The starting design was a 123-residue nanobody with no well-defined position on its target, the small ribosomal subunit protein uS11 of Coprothermobacter proteolyticus.

Target sequence: MAQKKRKERRYVPYGVAHIHSTFNNTIITITDPNGAVLAWASGGFFFKGTRKGTPYAAQLASESVAKKVQQTYGMKEIDVFVKGPGPGRETAIRALQAVGLDVKSIKDVTPIPHNGCRPPKARRV

Starting nanobody: QVQLVESGGGVVQPGRSLRLSCAASGFTLRNYGMGWYRQAPGKQRELVASIISIFDKTNYADSVKGRFTISRDNSKNTMYLQMNSLKPEDTAVYYCARSRSFGSFGPSSVEYWGQGTQVTVSS

All structures and binding effects described here were computed, and none was tested by experiment. Residues are numbered sequentially along each chain, without an antibody numbering scheme. Each variant was made from the best design so far, called the parent, and compared with it.

## Variant 1: CDR1, CDR2 and CDR3

Together, N31D, F55Y, S101W and F102M produced what was probably looser predicted binding. Neither design settled into a reliable pose, so no contacts could explain the difference. The starting design remained the parent.

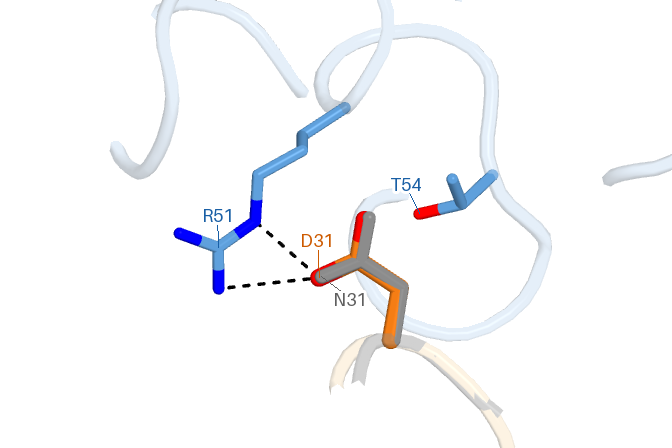
N31D near target Arg51 and Thr54, with the old binder laid onto the new pose, the old side chain gray, the new one orange and target residues blue. Here and below, any dashes link polar atoms that lie close in one sampled model; the text counts only contacts that most of the models share.

## Variant 2: Positions 31, 33 and 102

The verdict on N31D, G33A and F102I was greatly improved predicted binding. A defined pose emerged, with backbone hydrogen bonds joining Asp31 in CDR1 to target Ile106, on a strand, and Ile102 in CDR3 to target Val103, in the preceding loop. Asp31 also lay against target Lys107, while Ile102 nestled among target Gln97, Val103 and Ile106. Binder Ala33 made no lasting contact.

A branched aliphatic side chain plausibly suited this largely nonpolar patch, although no swap could be credited individually. This variant became the parent.

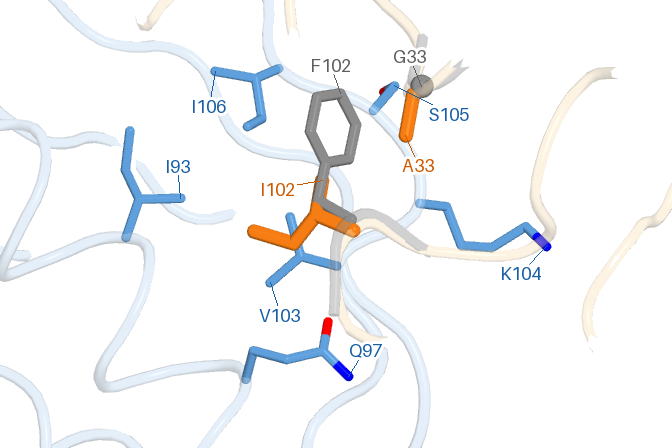
F102I and G33A, with target Ile93, Gln97, Val103 and Ile106.

## Variant 3: Position 31

When D31W was put into the binder, predicted affinity fell sharply. Asp31 had bonded to the backbone of target Ile106 and rested against Lys107, but with tryptophan no reliable pose remained. The bulky indole may have been hard to fit where the two backbones met.

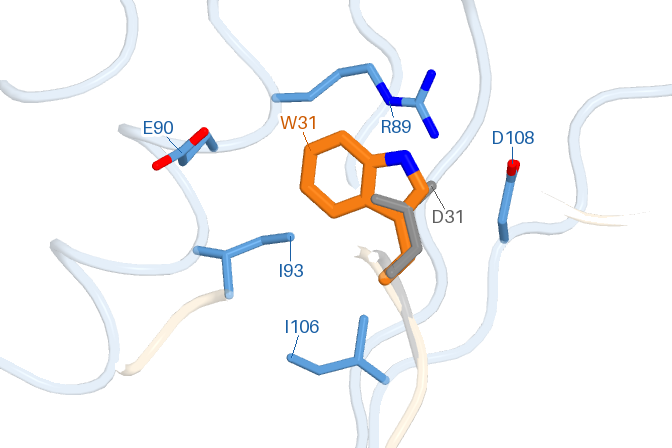
D31W, with target Arg89, Glu90, Ile93, Ile106 and Asp108.

## Variant 4: Positions 30, 57, 99 and 103

With R30S, K57E, S99F and G103R, the modeled interaction benefited. In CDR2, Lys57 had placed a positive charge near Arg94 on the target helix, and Glu57 turned that pairing into a salt bridge. In CDR3, Gly103 had only grazed target Gln97, whereas Arg103 packed against it, hydrogen-bonded to it through the binder backbone and formed a salt bridge with target Asp102.

Binder position 30 still only brushed target Ile106, and position 99 still lacked a steady contact. Better charge matching was therefore the likeliest explanation. All four swaps were carried forward.

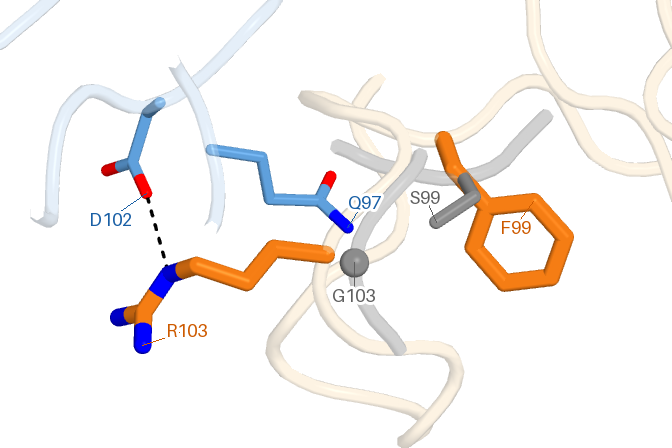
G103R and S99F, with target Gln97 and Asp102.

## Variant 5: Positions 31, 102 and 103

Had the binder taken on D31N, I102F and R103G, the expected result would have been a large loss of binding. These reversions removed the nonpolar anchor Ile102 and two salt bridges, from Arg103 to target Asp102 and from Asp31, by now, to target Lys107. The pose became uncertain, and the parent was kept.

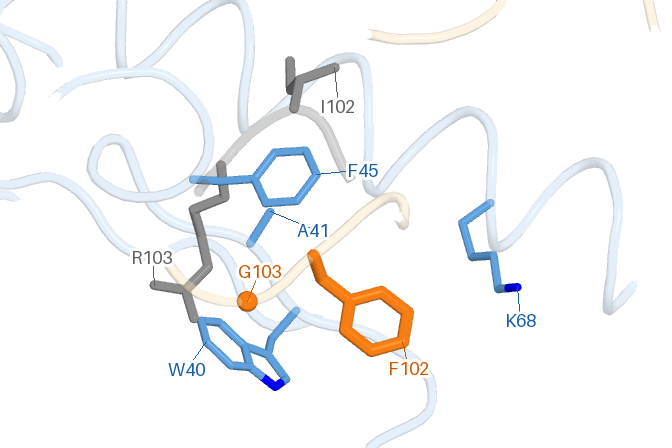
I102F and R103G, with target Trp40, Ala41, Phe45 and Lys68.

## Variant 6: Position 108

For S108E, the prediction was slightly better binding. Neither serine nor glutamate at this CDR3 position touched the target consistently. Elsewhere, binder Arg103 gained packing against target Asp102 and lost the hydrogen bond from its own backbone to target Gln97. These shifts did not clearly explain the small gain. The variant became the parent.

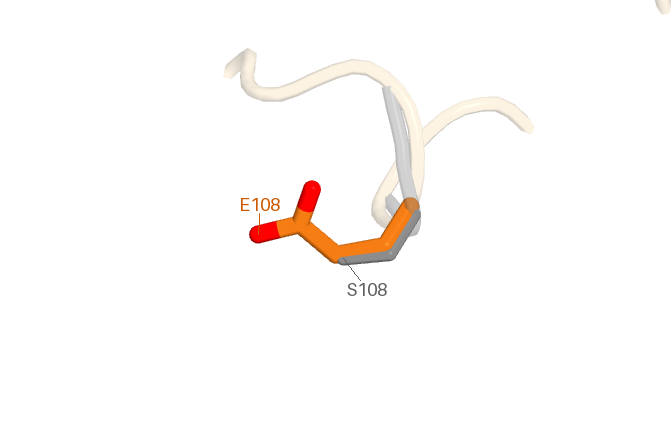
S108E, with no target residue near enough to draw.

## Variant 7: Position 104

Compared with the parent, S104G produced roughly equivalent predicted binding. This CDR3 position had no steady contact before or after. Its neighbor Arg103 lost a hydrogen bond to target Gly100 and packing against Gly100 and Asp102, apparently at little cost. The swap was not retained.

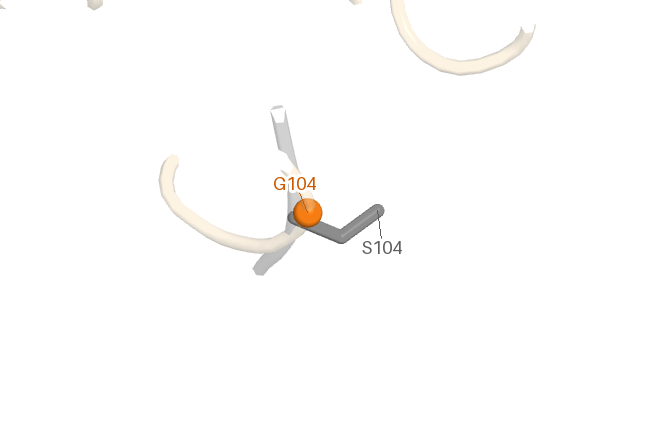
S104G, with no target residue in drawing range.

## Variant 8: Positions 55, 102 and 103

The verdict on F55K, I102V and R103W was greatly reduced predicted binding. In the parent, Phe55 covered target Glu90, Ile93 and Arg94 on the helix and Ile106 on the strand. Lysine brought a charge to that partly nonpolar surface, valine shortened the anchor at 102, and tryptophan could not replace the salt bridge to target Asp102. Any of these might have caused the loss of a defined pose, and none was kept.

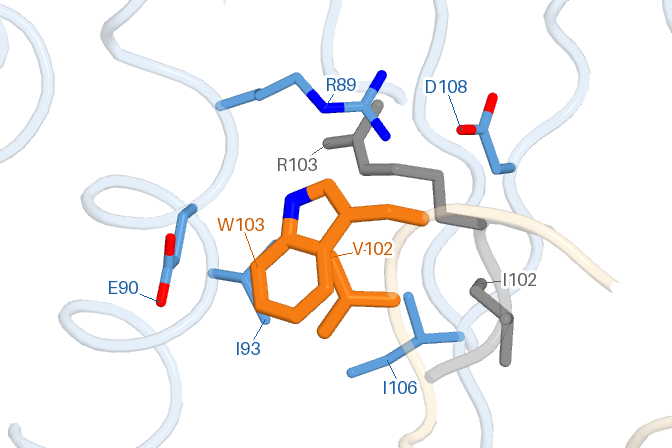
R103W and I102V, with target Arg89, Glu90, Ile93, Ile106 and Asp108.

## Variant 9: Position 109

When S109N was introduced, predicted affinity held about level. Neither side chain engaged the target steadily. Binder Arg103 lost hydrogen bonds to the backbone of target Gln97 and Leu101, along with packing on Gly100, again suggesting that some of its contacts were dispensable. The parent stood.

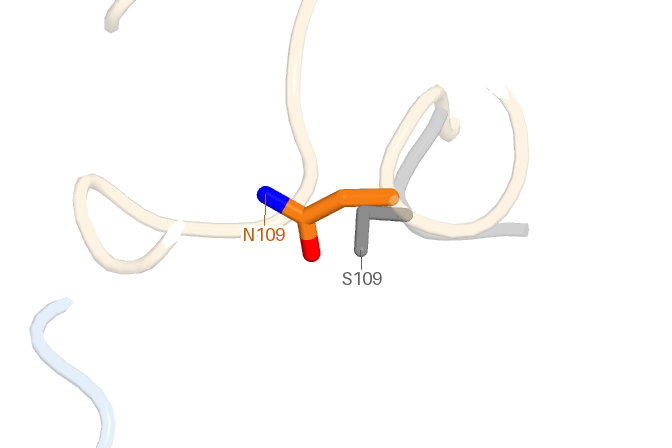
S109N, with no target residue close enough to show.

## Variant 10: Positions 31, 57 and 103

With D31N, E57K and R103G, the modeled interaction suffered badly. The swaps removed the partners of target Lys107, Arg94 and Asp102, and no dependable pose remained even with binder Ile102 present. Variant 2 had docked with Lys57 and Gly103, so Asp31 may have mattered more in their company, although other positions also differed. The parent was kept.

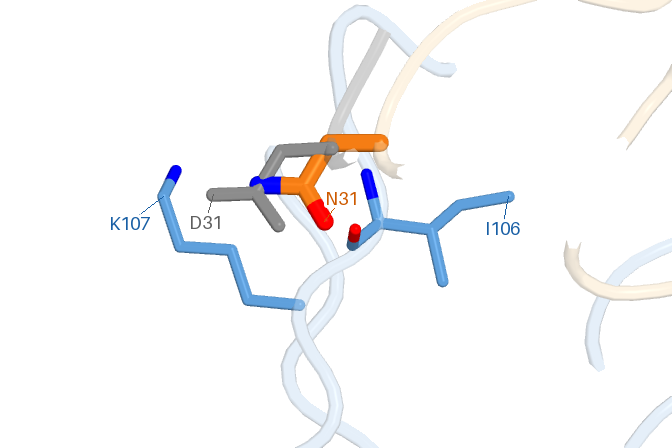
D31N, with target Ile106 and Lys107.

## Variant 11: Position 101

Had the binder adopted S101H, the predicted result would have been weaker binding. Histidine lay against target Asp102 as serine had, but neighboring Arg103 lost its packing on target Gln97 and its hydrogen bonds to the backbone of Gln97 and Gly100. The larger ring may have disturbed CDR3, though similar losses had been harmless earlier. Ser101 stayed.

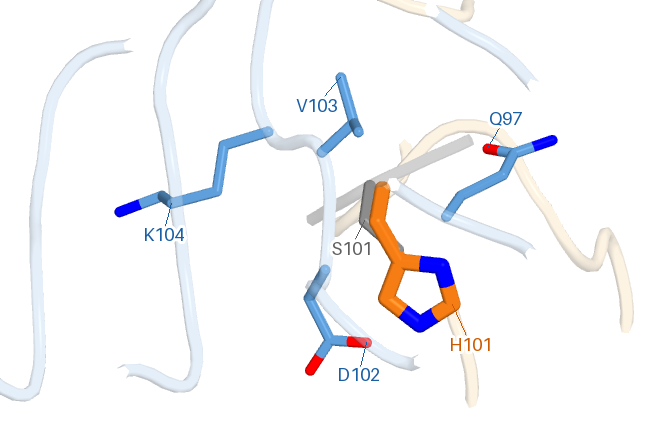
S101H, with target Gln97, Asp102, Val103 and Lys104.

## Variant 12: Position 31

For D31F, the prediction was essentially no difference. Phenylalanine gave up the salt bridge to target Lys107 but still packed against it and kept the backbone hydrogen bond with target Ile106. A negative charge was thus not essential here, and one aromatic ring apparently fitted where the larger tryptophan had not in an earlier parent. Asp31 was retained.

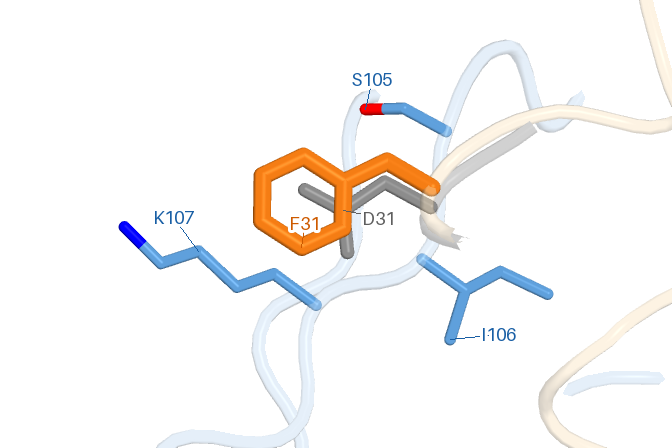
D31F, with target Ser105, Ile106 and Lys107.

## Variant 13: Positions 54, 55 and 57

Relative to the parent, I54A, F55W and E57D produced looser predicted binding. Ala54 still touched target Ile106, Trp55 kept the packing partners of phenylalanine and added a hydrogen bond to target Glu90, and Asp57 still paired with target Arg94. Among shifts elsewhere, binder Tyr32 lost contact with target Lys104.

The contacts gave no clear cause, although alanine would be expected to bury less nonpolar surface than isoleucine. The swaps were dropped.

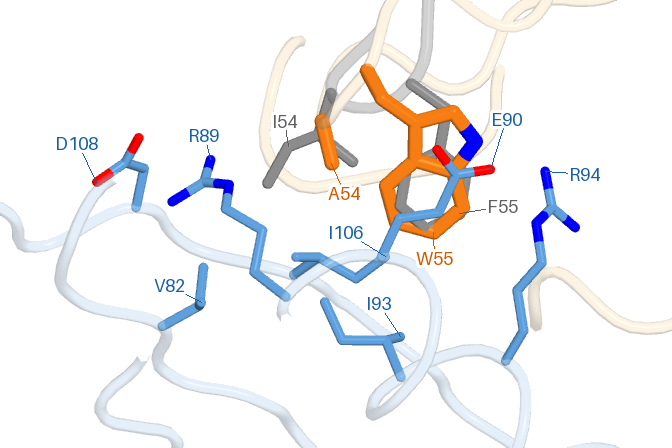
F55W and I54A, with target Glu90, Ile93, Arg94 and Ile106.

## Variant 14: Positions 55, 100, 101 and 111

The verdict on F55Q, R100Q, S101N and E111Q was much weaker predicted binding. Neutral amides replaced the aromatic ring of Phe55 and the charge of Glu111, which had paired with target Lys104. Those losses plausibly outweighed the changes at Arg100, which only skimmed the target, and Ser101, which touched target Asp102. The pose was no longer reliable, and the parent stood.

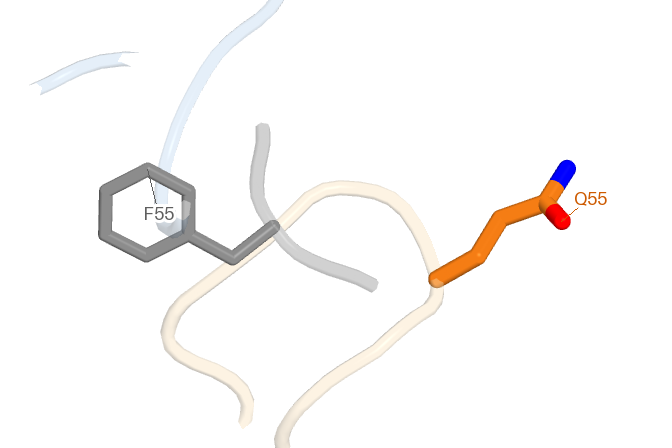
F55Q, with no target residue near enough to draw.

## Variant 15: Positions 54, 55, 102 and 103

When I54W, F55K, I102A and R103Q were introduced, predicted affinity fell steeply. Three nonpolar binder residues surrounding target Ile106 changed at once, and the charge facing target Asp102 disappeared. Disruption of that cluster probably contributed to the lack of a settled pose. The variant was set aside.

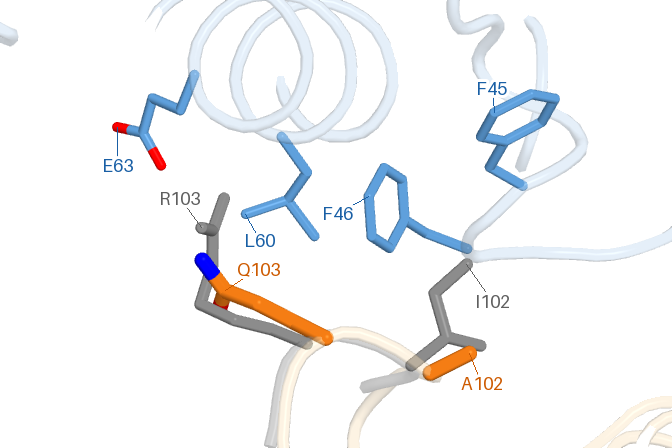
R103Q and I102A, with target Phe45, Phe46, Leu60 and Glu63.

## Variant 16: Positions 54, 57, 101 and 102

With I54H, E57W, S101I and I102N, the modeled interaction suffered severely. Without the two isoleucines on target Ile106 or the salt bridge to target Arg94, the binder sat elsewhere. His54 met target His20, Trp57 lay against a patch including target His18 and Val37, Ile101 touched target Trp40 and Phe45, and Asn102 hydrogen-bonded to target Trp40 and Ser64. These new contacts evidently did not compensate, and the parent was kept.

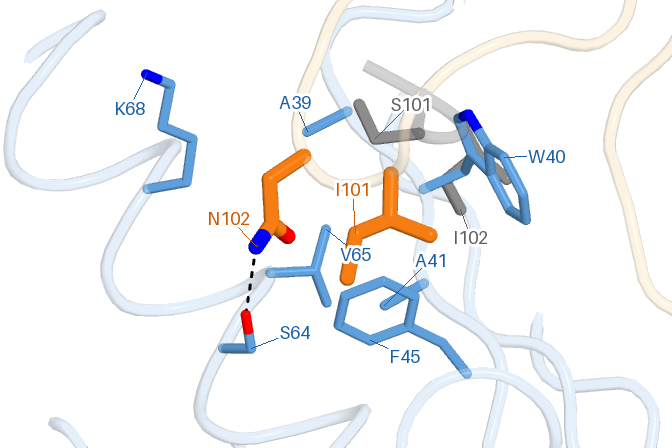
I102N and S101I, with target Trp40, Phe45, Ser64 and Lys68.

## Variant 17: Position 57

Had the binder taken on E57R, the expected result would have been a loss of binding strength. The salt bridge to target Arg94 gave way to two neighboring positive charges. Binder Arg100 gained a salt bridge with target Glu77, but binder Tyr32, Ser101 and Ile102 each lost a packing contact. This single swap supported the inference that charge mattered at position 57, and Glu57 stayed.

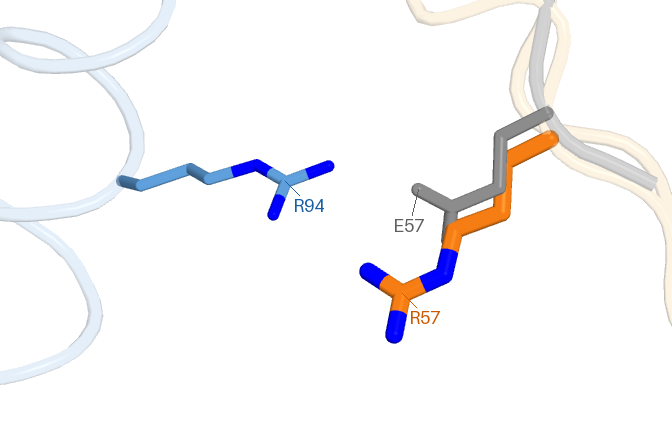
E57R, with target Arg94.

## Variant 18: Positions 28, 32, 102 and 103

For T28R, Y32F, I102F and R103G, the prediction was far worse binding. Thr28 had lightly touched target Lys107, where arginine might be repelled, and Tyr32 had rested on target Lys104 and Ser105. As in variant 5, the pose became uncertain, which cast suspicion on the shared I102F and R103G swaps without isolating either. The parent remained.

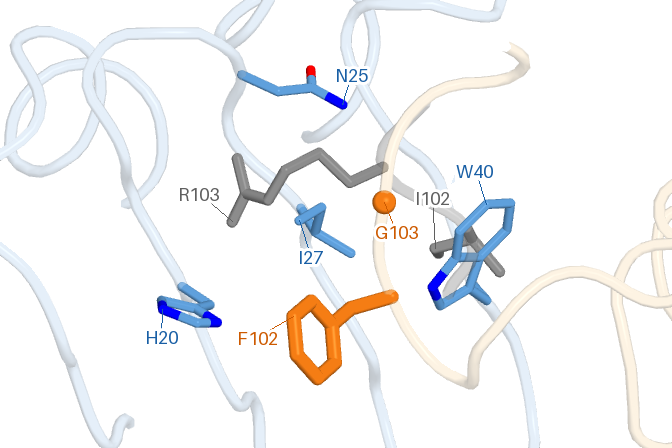
R103G and I102F, with target His20, Asn25, Ile27 and Trp40.

## What the target favored

The best design was variant 6, carrying R30S, N31D, G33A, K57E, S99F, F102I, G103R and S108E. It had a confidently modeled interface and far better predicted binding than the start.

Final nanobody: QVQLVESGGGVVQPGRSLRLSCAASGFTLSDYAMGWYRQAPGKQRELVASIISIFDETNYADSVKGRFTISRDNSKNTMYLQMNSLKPEDTAVYYCARFRSIRSFGPESVEYWGQGTQVTVSS

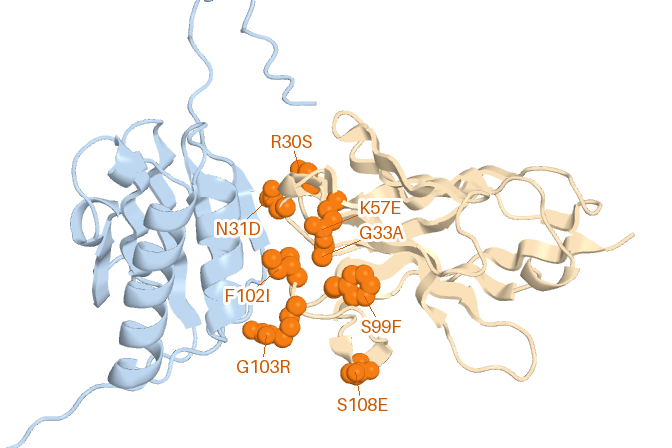
The final complex, with the target pale blue, the binder pale orange and side chains that differ from the start as orange spheres.

The predictions favored a nonpolar center, with binder Ile54, Phe55 and Ile102 gathered around target Ile106 and the adjacent helix, although none of the three was varied alone. Backbone hydrogen bonds from binder positions 31 and 102 held target Ile106 and Val103, with binder Tyr32 packing alongside. Position 31 accepted aspartate or phenylalanine, and position 101 did better with small serine than with histidine.

Around that center, the models favored complementary charges: binder Glu57 opposite target Arg94, Arg103 opposite target Asp102, and Glu111 opposite target Lys104. They disfavored tryptophan at 31, a positive charge at 57, and combinations that shrank the nonpolar center, made it polar or removed several salt bridges at once.